Researcher: The target is the bacterial protein CsaA: MNKAEIVYDDFAKVEMRLGKIVEVKDFTRARNPSYKVCVDFGDLGQRWSSAQIKNYSEEELLGRPVVCVVNMPPRNIAGFKSEVLVMGVPNEAGETILLQPSHDAVLGSEVF

The starting minibinder, 81 residues long, is: SNELEDDEEFEEMLEEGANSPDEELRREFKEILAQYREDMEKAKSNEEADKAFDKFLDKAIALLEKYGEEELLKQYKQYLQ

The two are predicted to dock like this:
């Protein structure tokens, strides 16, 4: 493990929720190949993010469940306000592989 | 997330302009950068944020051309659509 141990309250400060990608746009200004995605959290509304996920097609992304951190300040990247952090892990090529539940789950649910 | 790295890389590019060894360029760049950061903080939509960036980008490119900063100018021109 590369990080110091934490307590439950540290974990509980980070709000992660299940969303669904409902809109995908090319992020042409990004220096690295990226999309802008609109993530629907159900009753909690919709928020925008950017991510280096051009390894996915737009068709693969539309309707995809994703896990997002939702309680960080927006980031301002080349004129885009990115409101949530879409979570992923790298494959062997270093590409982002998106985290999602393995089975159907409730939209907007908080990760525990 | 790779987005956090992108955010950091973008901020480093902005700081390079704001830390130019040319005193006049550095002063002018800091002024336009400060205005950009204020406009982004006040922006209520991605449309407003996009316009704030366009204004900043135009001013930064003009400034870098004025002072002959060819290498940094190339980096800023990469953001033209």
């Amino acid at each position: 493990m590369n990080k110091a141990e934490i307590v439950y309250d540290d974990f509980a400060k980070v709000e992660m929720r299940l969303g669904k990608i409902v809109e995908v746009k090319d992020f042409t200004r990004a220096r690295n190949p990226s999309y802008k995605v609109c993530v629907d959290f159900g009753d909690l509304g919709q928020r925008w993010s950017s991510a280096q996920i051009k390894n996915y097609s737009e068709e693969e992304l539309l309707g995809r469940p994703v896990v997002c951190v939702v309680n960080m300040p927006p980031r301002n990247i080349a004129g885009f306000k990115s409101e949530v952090l879409v979570m992923g892990v790298p494959n062997e090529a270093g590409e982002t592989i998106l985290l999602q539940p393995s089975h159907d789950a409730v939209l907007g649910s908080e990760v525990f | 997330s790779n987005e956090l790295e992108d955010d950091e890389e973008f901020e480093e590019m902005l700081e390079e302009g704001a830390n130019s060894p040319d005193e006049e360029l550095r002063r002018e760049f800091k002024e336009i950068l400060a205005q950009y950061r204020e406009d982004m903080e006040k922006a209520k939509s991605n449309e407003e944020a996009d316009k704030a960036f366009d204004k900043f980008l135009d001013k930064a490119i003009a400034l870098l051309e004025k002072y002959g900063e060819e290498e940094l100018l190339k980096q800023y021109k990469q953001y033209l659509q």

Where do they meet?

Modeller: The binder's N-terminus and helix 1 lie against target N32, S50, Q52, R75, I77 and L85. Helices 2 to 4 cover the target's N76 to K81 stretch and its R29 loop. All structures and binding changes here are computed predictions, unconfirmed by measurement.

Researcher: Binder D7, in helix 1, rests against target R75 and I77. True or false: with D7E, the binder no longer binds as well as the starting design.

Modeller: False; it is predicted to bind about as well, so the start remains the running best. The longer glutamate reaches the backbone of target N76 but leaves I77, perhaps an even trade.

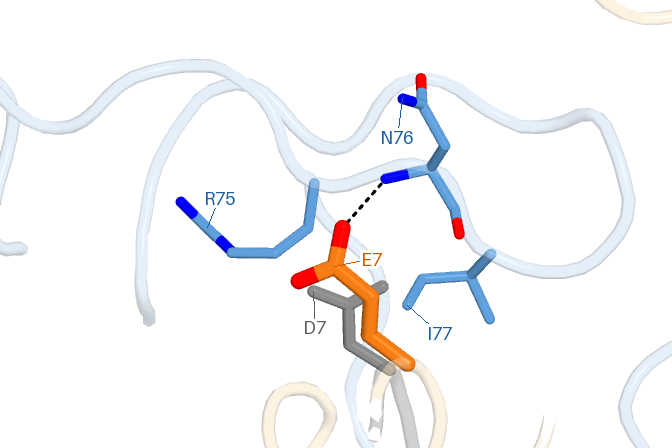
D7E beside target R75, N76 and I77, with the old side chain gray, the new one orange and target residues blue. Dashes in these pictures mark polar contacts in a single prediction; the text follows the consensus of the predictions, so the two can differ.

Researcher: Binder D50, in helix 3, has a salt bridge to target R29 and a backbone hydrogen bond to G79. Is D50E together with D7E worth pursuing?

Modeller: Yes, predicted binding improves, and this design becomes the running best. E50 pairs with target K36 instead and lies against G79 and F80. Since D7E alone changes little, the extra reach at position 50 probably helps, at least alongside E7.

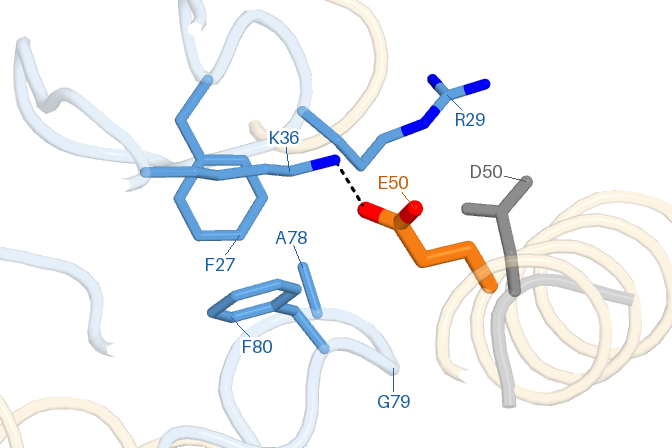
D50E with target R29, K36, G79 and F80.

Researcher: Binder K74, in helix 4, has no lasting contact with the target. Is binding impaired by K74E?

Modeller: No, it is predicted to be preserved, and the running best stands. E74 finds no steady partner either, which may explain why reversing the charge matters so little.

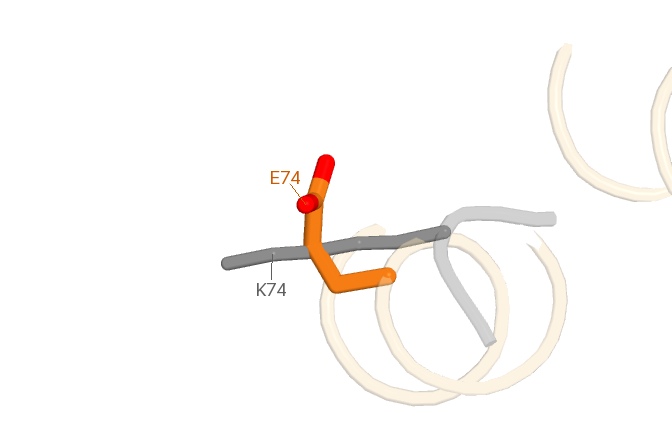
K74E, with no target residue near enough to draw.

Researcher: Binder A49, in helix 3, only grazes target G79 and K81. Is binding lost with A49L?

Modeller: Yes, predicted binding declines, so alanine stays. Leucine makes no closer contact, while binder E3 loses its salt bridge to target R75 and binder E50 leaves target F80. The added bulk may shift the fit.

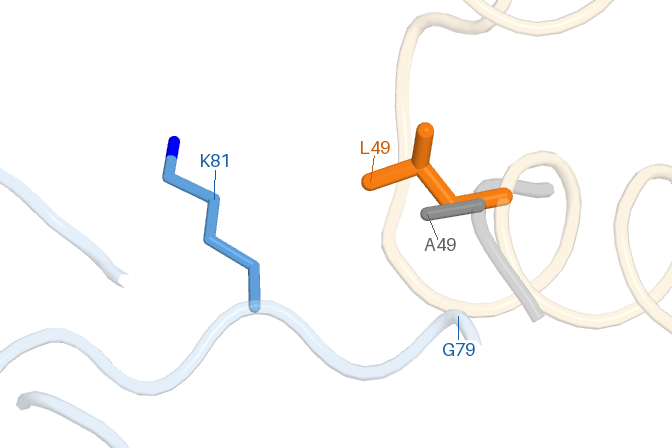
A49L near target G79 and K81.

Researcher: Binder E3, in the N-terminal loop, hydrogen-bonds to target S50 and S82, pairs with R75 and touches I77. True or false: with E3I, the binder no longer binds as well as the running best.

Modeller: True, it is predicted to bind less well, and the substitution is dropped. Isoleucine sits against target S50 and I77, but nonpolar contact apparently cannot replace the carboxylate's hydrogen bonds and salt bridge.

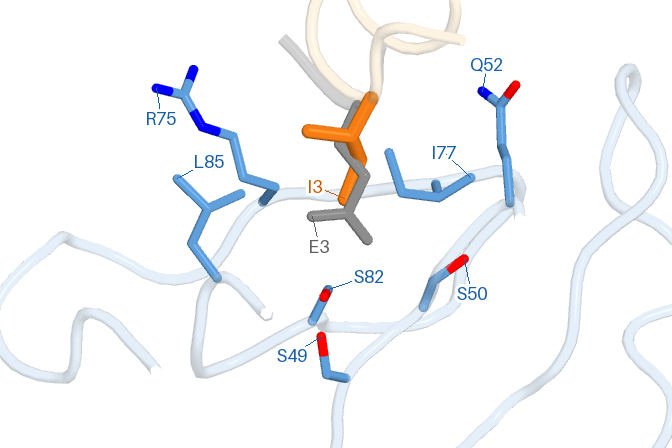
E3I among target S50, R75, I77 and S82.

Researcher: Binder N46, in helix 3, touches target F80 and hydrogen-bonds to the K81 backbone. Binder Q78, in helix 4, hydrogen-bonds to target R31. Is N46S with Q78K worth pursuing?

Modeller: No, modelled binding is worse, and neither is kept. Serine scarcely reaches target F80 and K81, and lysine puts a positive charge near target R31. Either could hurt; this design cannot separate them.

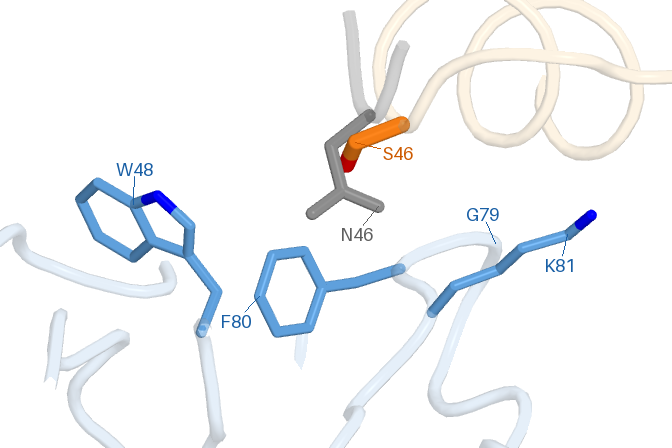
N46S near target W48, G79, F80 and K81.

Researcher: Is binding impaired by N46M, which replaces that same asparagine beside target F80 and K81?

Modeller: Not at all; it is predicted to be enhanced, and M46 joins the running best. Methionine gives up the hydrogen bond but lies against target W48 as well as F80. A long, flexible, nonpolar side chain plausibly suits these aromatic rings.

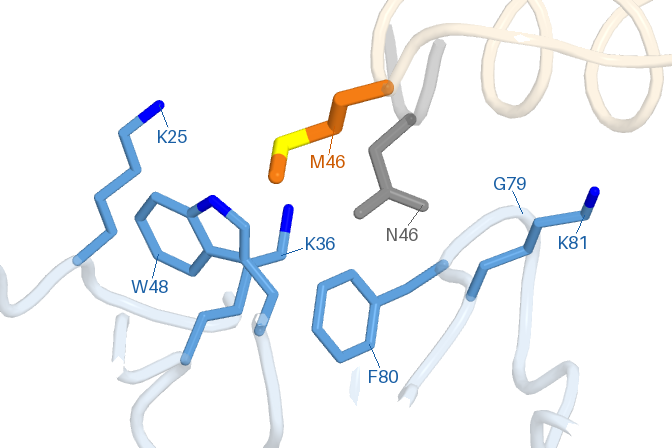
N46M with target W48, F80 and K81.

Researcher: Binder N2, in the N-terminal loop, touches target Q52 and hydrogen-bonds to T96. Binder D6, in helix 1, hydrogen-bonds to target N32 and Q52. Is binding lost with N2I plus D6R?

Modeller: Yes, predicted binding declines sharply, and both are discarded. The binder cannot be placed reliably, so there are no new contacts to interpret. Lost hydrogen bonds or arginine's bulk and charge could be responsible.

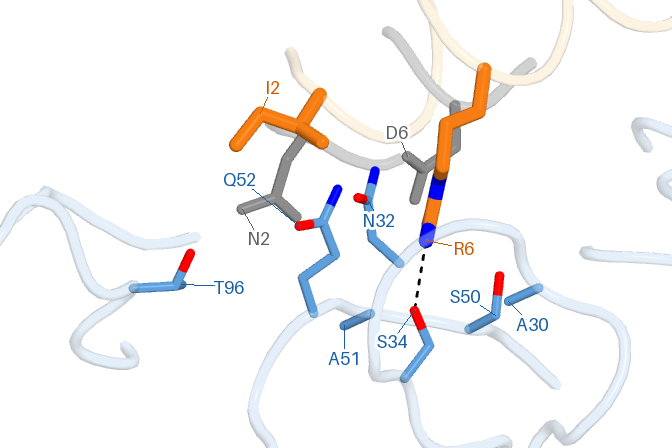
N2I and D6R with target N32, Q52 and T96.

Researcher: Back to binder E3, held by target S50, S82 and R75. True or false: with E3D, the binder no longer binds as well as the running best.

Modeller: False; it is predicted to bind better, and D3 is carried forward. Aspartate still bonds to both target serines and pairs with R75, while binder E7 regains a hydrogen bond to target N76. The site seems to want a carboxylate, and the shorter one may fit more snugly.

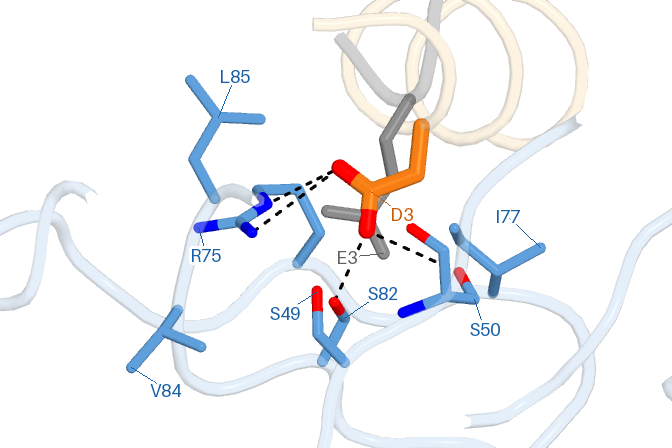
E3D among target S50, R75, I77 and S82.

Researcher: Binder Y36, in helix 2, just brushes target G79. Is Y36F worth pursuing?

Modeller: No, computed binding is far worse, so tyrosine stays. Phenylalanine only skims target N76, binder E7 leaves target I77, and binder Y79 loses its backbone hydrogen bond to target R29. Only a hydroxyl is removed, and the contacts do not explain so large a cost.

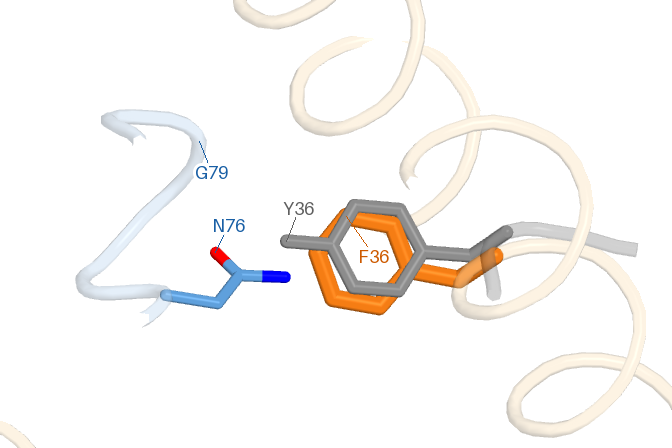
Y36F near target N76 and G79.

Researcher: Binder L4, in helix 1, nestles against target M72, R75 and L85. Is binding impaired by L4E?

Modeller: Yes, severely in the prediction, so leucine is retained. Glutamate gains a salt bridge to target R75 but abandons M72 and L85, and binder D3, D6 and E7 lose hydrogen bonds. Leucine's hydrophobic contact probably steadies the whole segment.

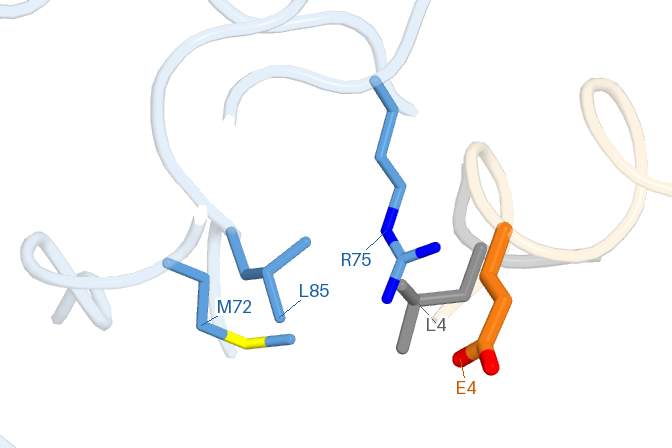
L4E with target M72, R75 and L85.

Researcher: In the running best, binder Q78 has only glancing contact with target R31. Is binding lost with Q78A?

Modeller: Yes, predicted binding falls steeply, and glutamine stays. Alanine does rest against target R31, but binder E7 and F10 lose contact with target I77, and F10 also with target A78. The binder may shift as a whole; the local contacts offer no explanation.

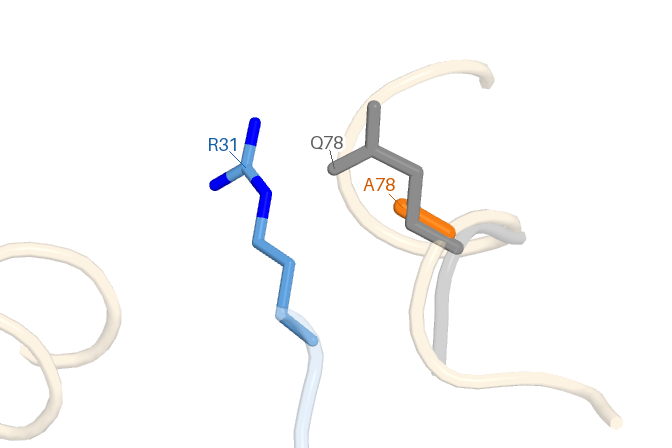
Q78A beside target R31, with the old binder laid onto the new pose.

Researcher: Binder D6 hydrogen-bonds to target N32 and Q52 and touches I77, while binder D58, in helix 3, has no steady target partner. True or false: with D6N and D58E, the binder no longer binds as well as the running best.

Modeller: False; modelled binding improves, and both enter the running best. N6 bonds to target N32, including its backbone, and to S34, while binder E5 takes over target Q52. An amide can donate as well as accept hydrogen bonds, which may suit this spot, though a contribution from D58E cannot be excluded.

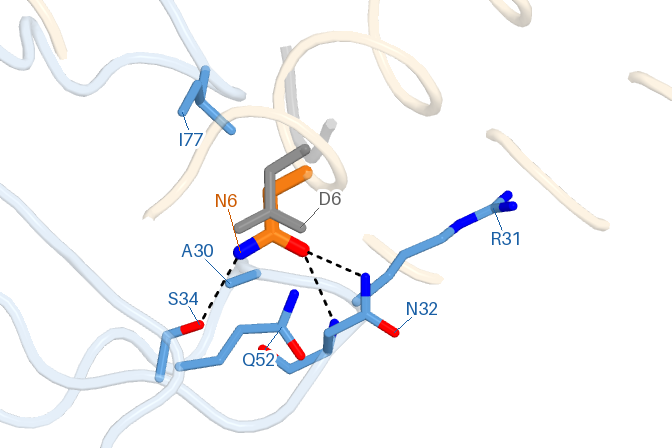
D6N with target N32, S34, Q52 and I77.

Researcher: Binder F53, in helix 3, lies against target R29, A78 and G79, and binder Y36 skirts target N76, A78 and G79. Is Y36L with F53E worth pursuing?

Modeller: No, it is predicted to bind far worse, and neither is kept. No dependable arrangement of the complex emerges. Replacing an interface ring with a charge is probably costly, but Y36 is already sensitive alone, so the blame cannot be divided.

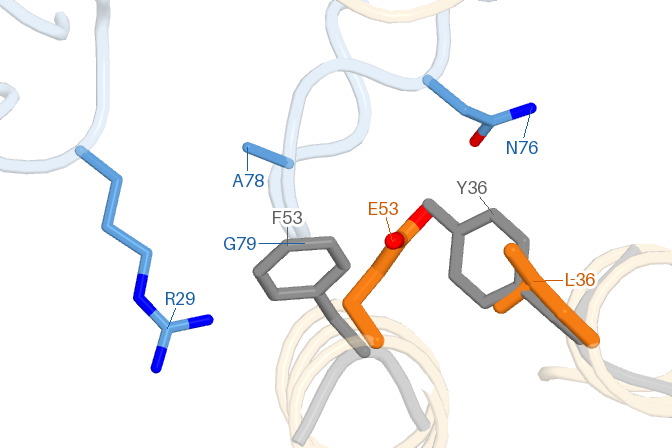
Y36L and F53E with target R29, N76, A78 and G79.

Researcher: Binder L4 now touches target L85, and binder N6 bonds to target N32 and S34. Is binding impaired by L4E with N6D?

Modeller: Yes, predicted binding is greatly impaired, and the running best stands. E4 hardly reaches target R75, D6 bonds to target N32 and Q52 again, and binder D3 loses target S50. Given its effect alone, L4E probably accounts for much of this, though reverting position 6 may add to it.

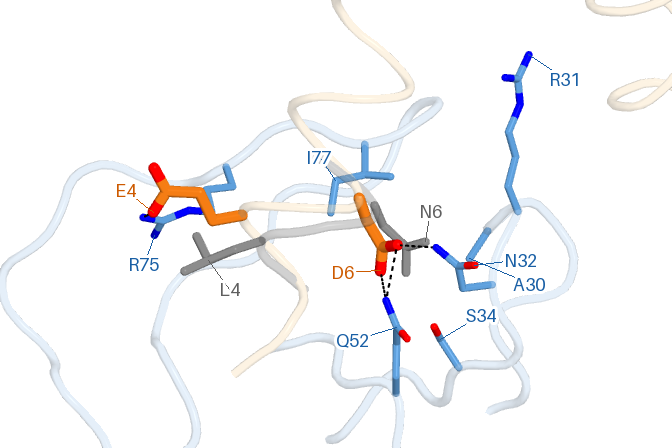
L4E and N6D with target N32, S34, Q52 and R75.

Researcher: Binder Q78 now hydrogen-bonds to target R31. Is binding lost with Q78K alone?

Modeller: No, it is predicted to be preserved, though the running best keeps glutamine. Lysine makes no lasting target contact, so that hydrogen bond seems dispensable. This points toward N46S as the problem in the earlier pair, although the surrounding sequence differs.

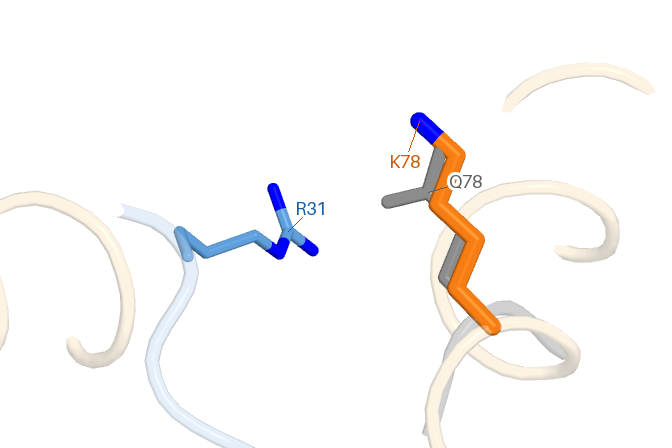
Q78K near target R31.

Researcher: Which design is best overall?

Modeller: The one carrying E3D, D6N, D7E, N46M, D50E and D58E. It is predicted to bind far better than the start, with a confidently modelled interface. Its sequence is: SNDLENEEEFEEMLEEGANSPDEELRREFKEILAQYREDMEKAKSMEEAEKAFDKFLEKAIALLEKYGEEELLKQYKQYLQ

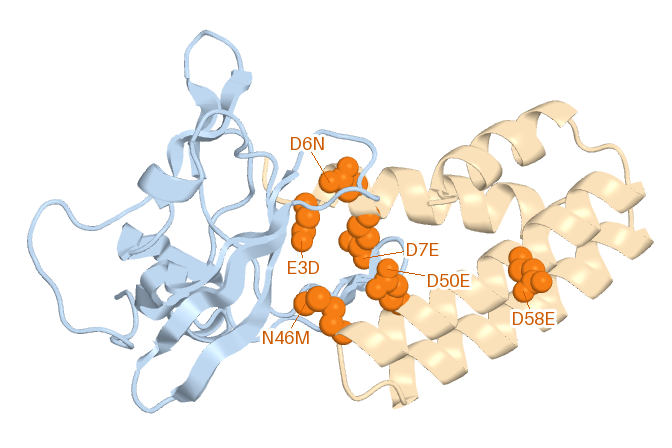
The whole final complex, with the target pale blue, the binder pale orange and side chains that differ from the start as orange spheres.

Researcher: What does this target want from a binder?

Modeller: The predictions favor a carboxylate at binder position 3, preferably aspartate, for target S50, S82 and R75. They favor leucine at position 4 against target L85, and methionine at 46 against target W48 and F80. Asparagine at 6, facing target N32 and S34, and glutamate at 50 also look useful, though each arrives in a pair and E50 has no steady contact in the final complex. Binder F53 and Y79 supply aromatic rings against target R29 and A78, and binder D54 pairs with that arginine.

The predictions disfavor isoleucine at binder position 3, glutamate at 4, leucine at 49 and removing the Y36 hydroxyl, along with the pairs N2I and D6R, N46S and Q78K, and Y36L and F53E. At 78, the long, polar glutamine and lysine both serve, while alanine does not. As positions 36, 49 and 78 suggest, slight contact with the target does not make a residue safe to change.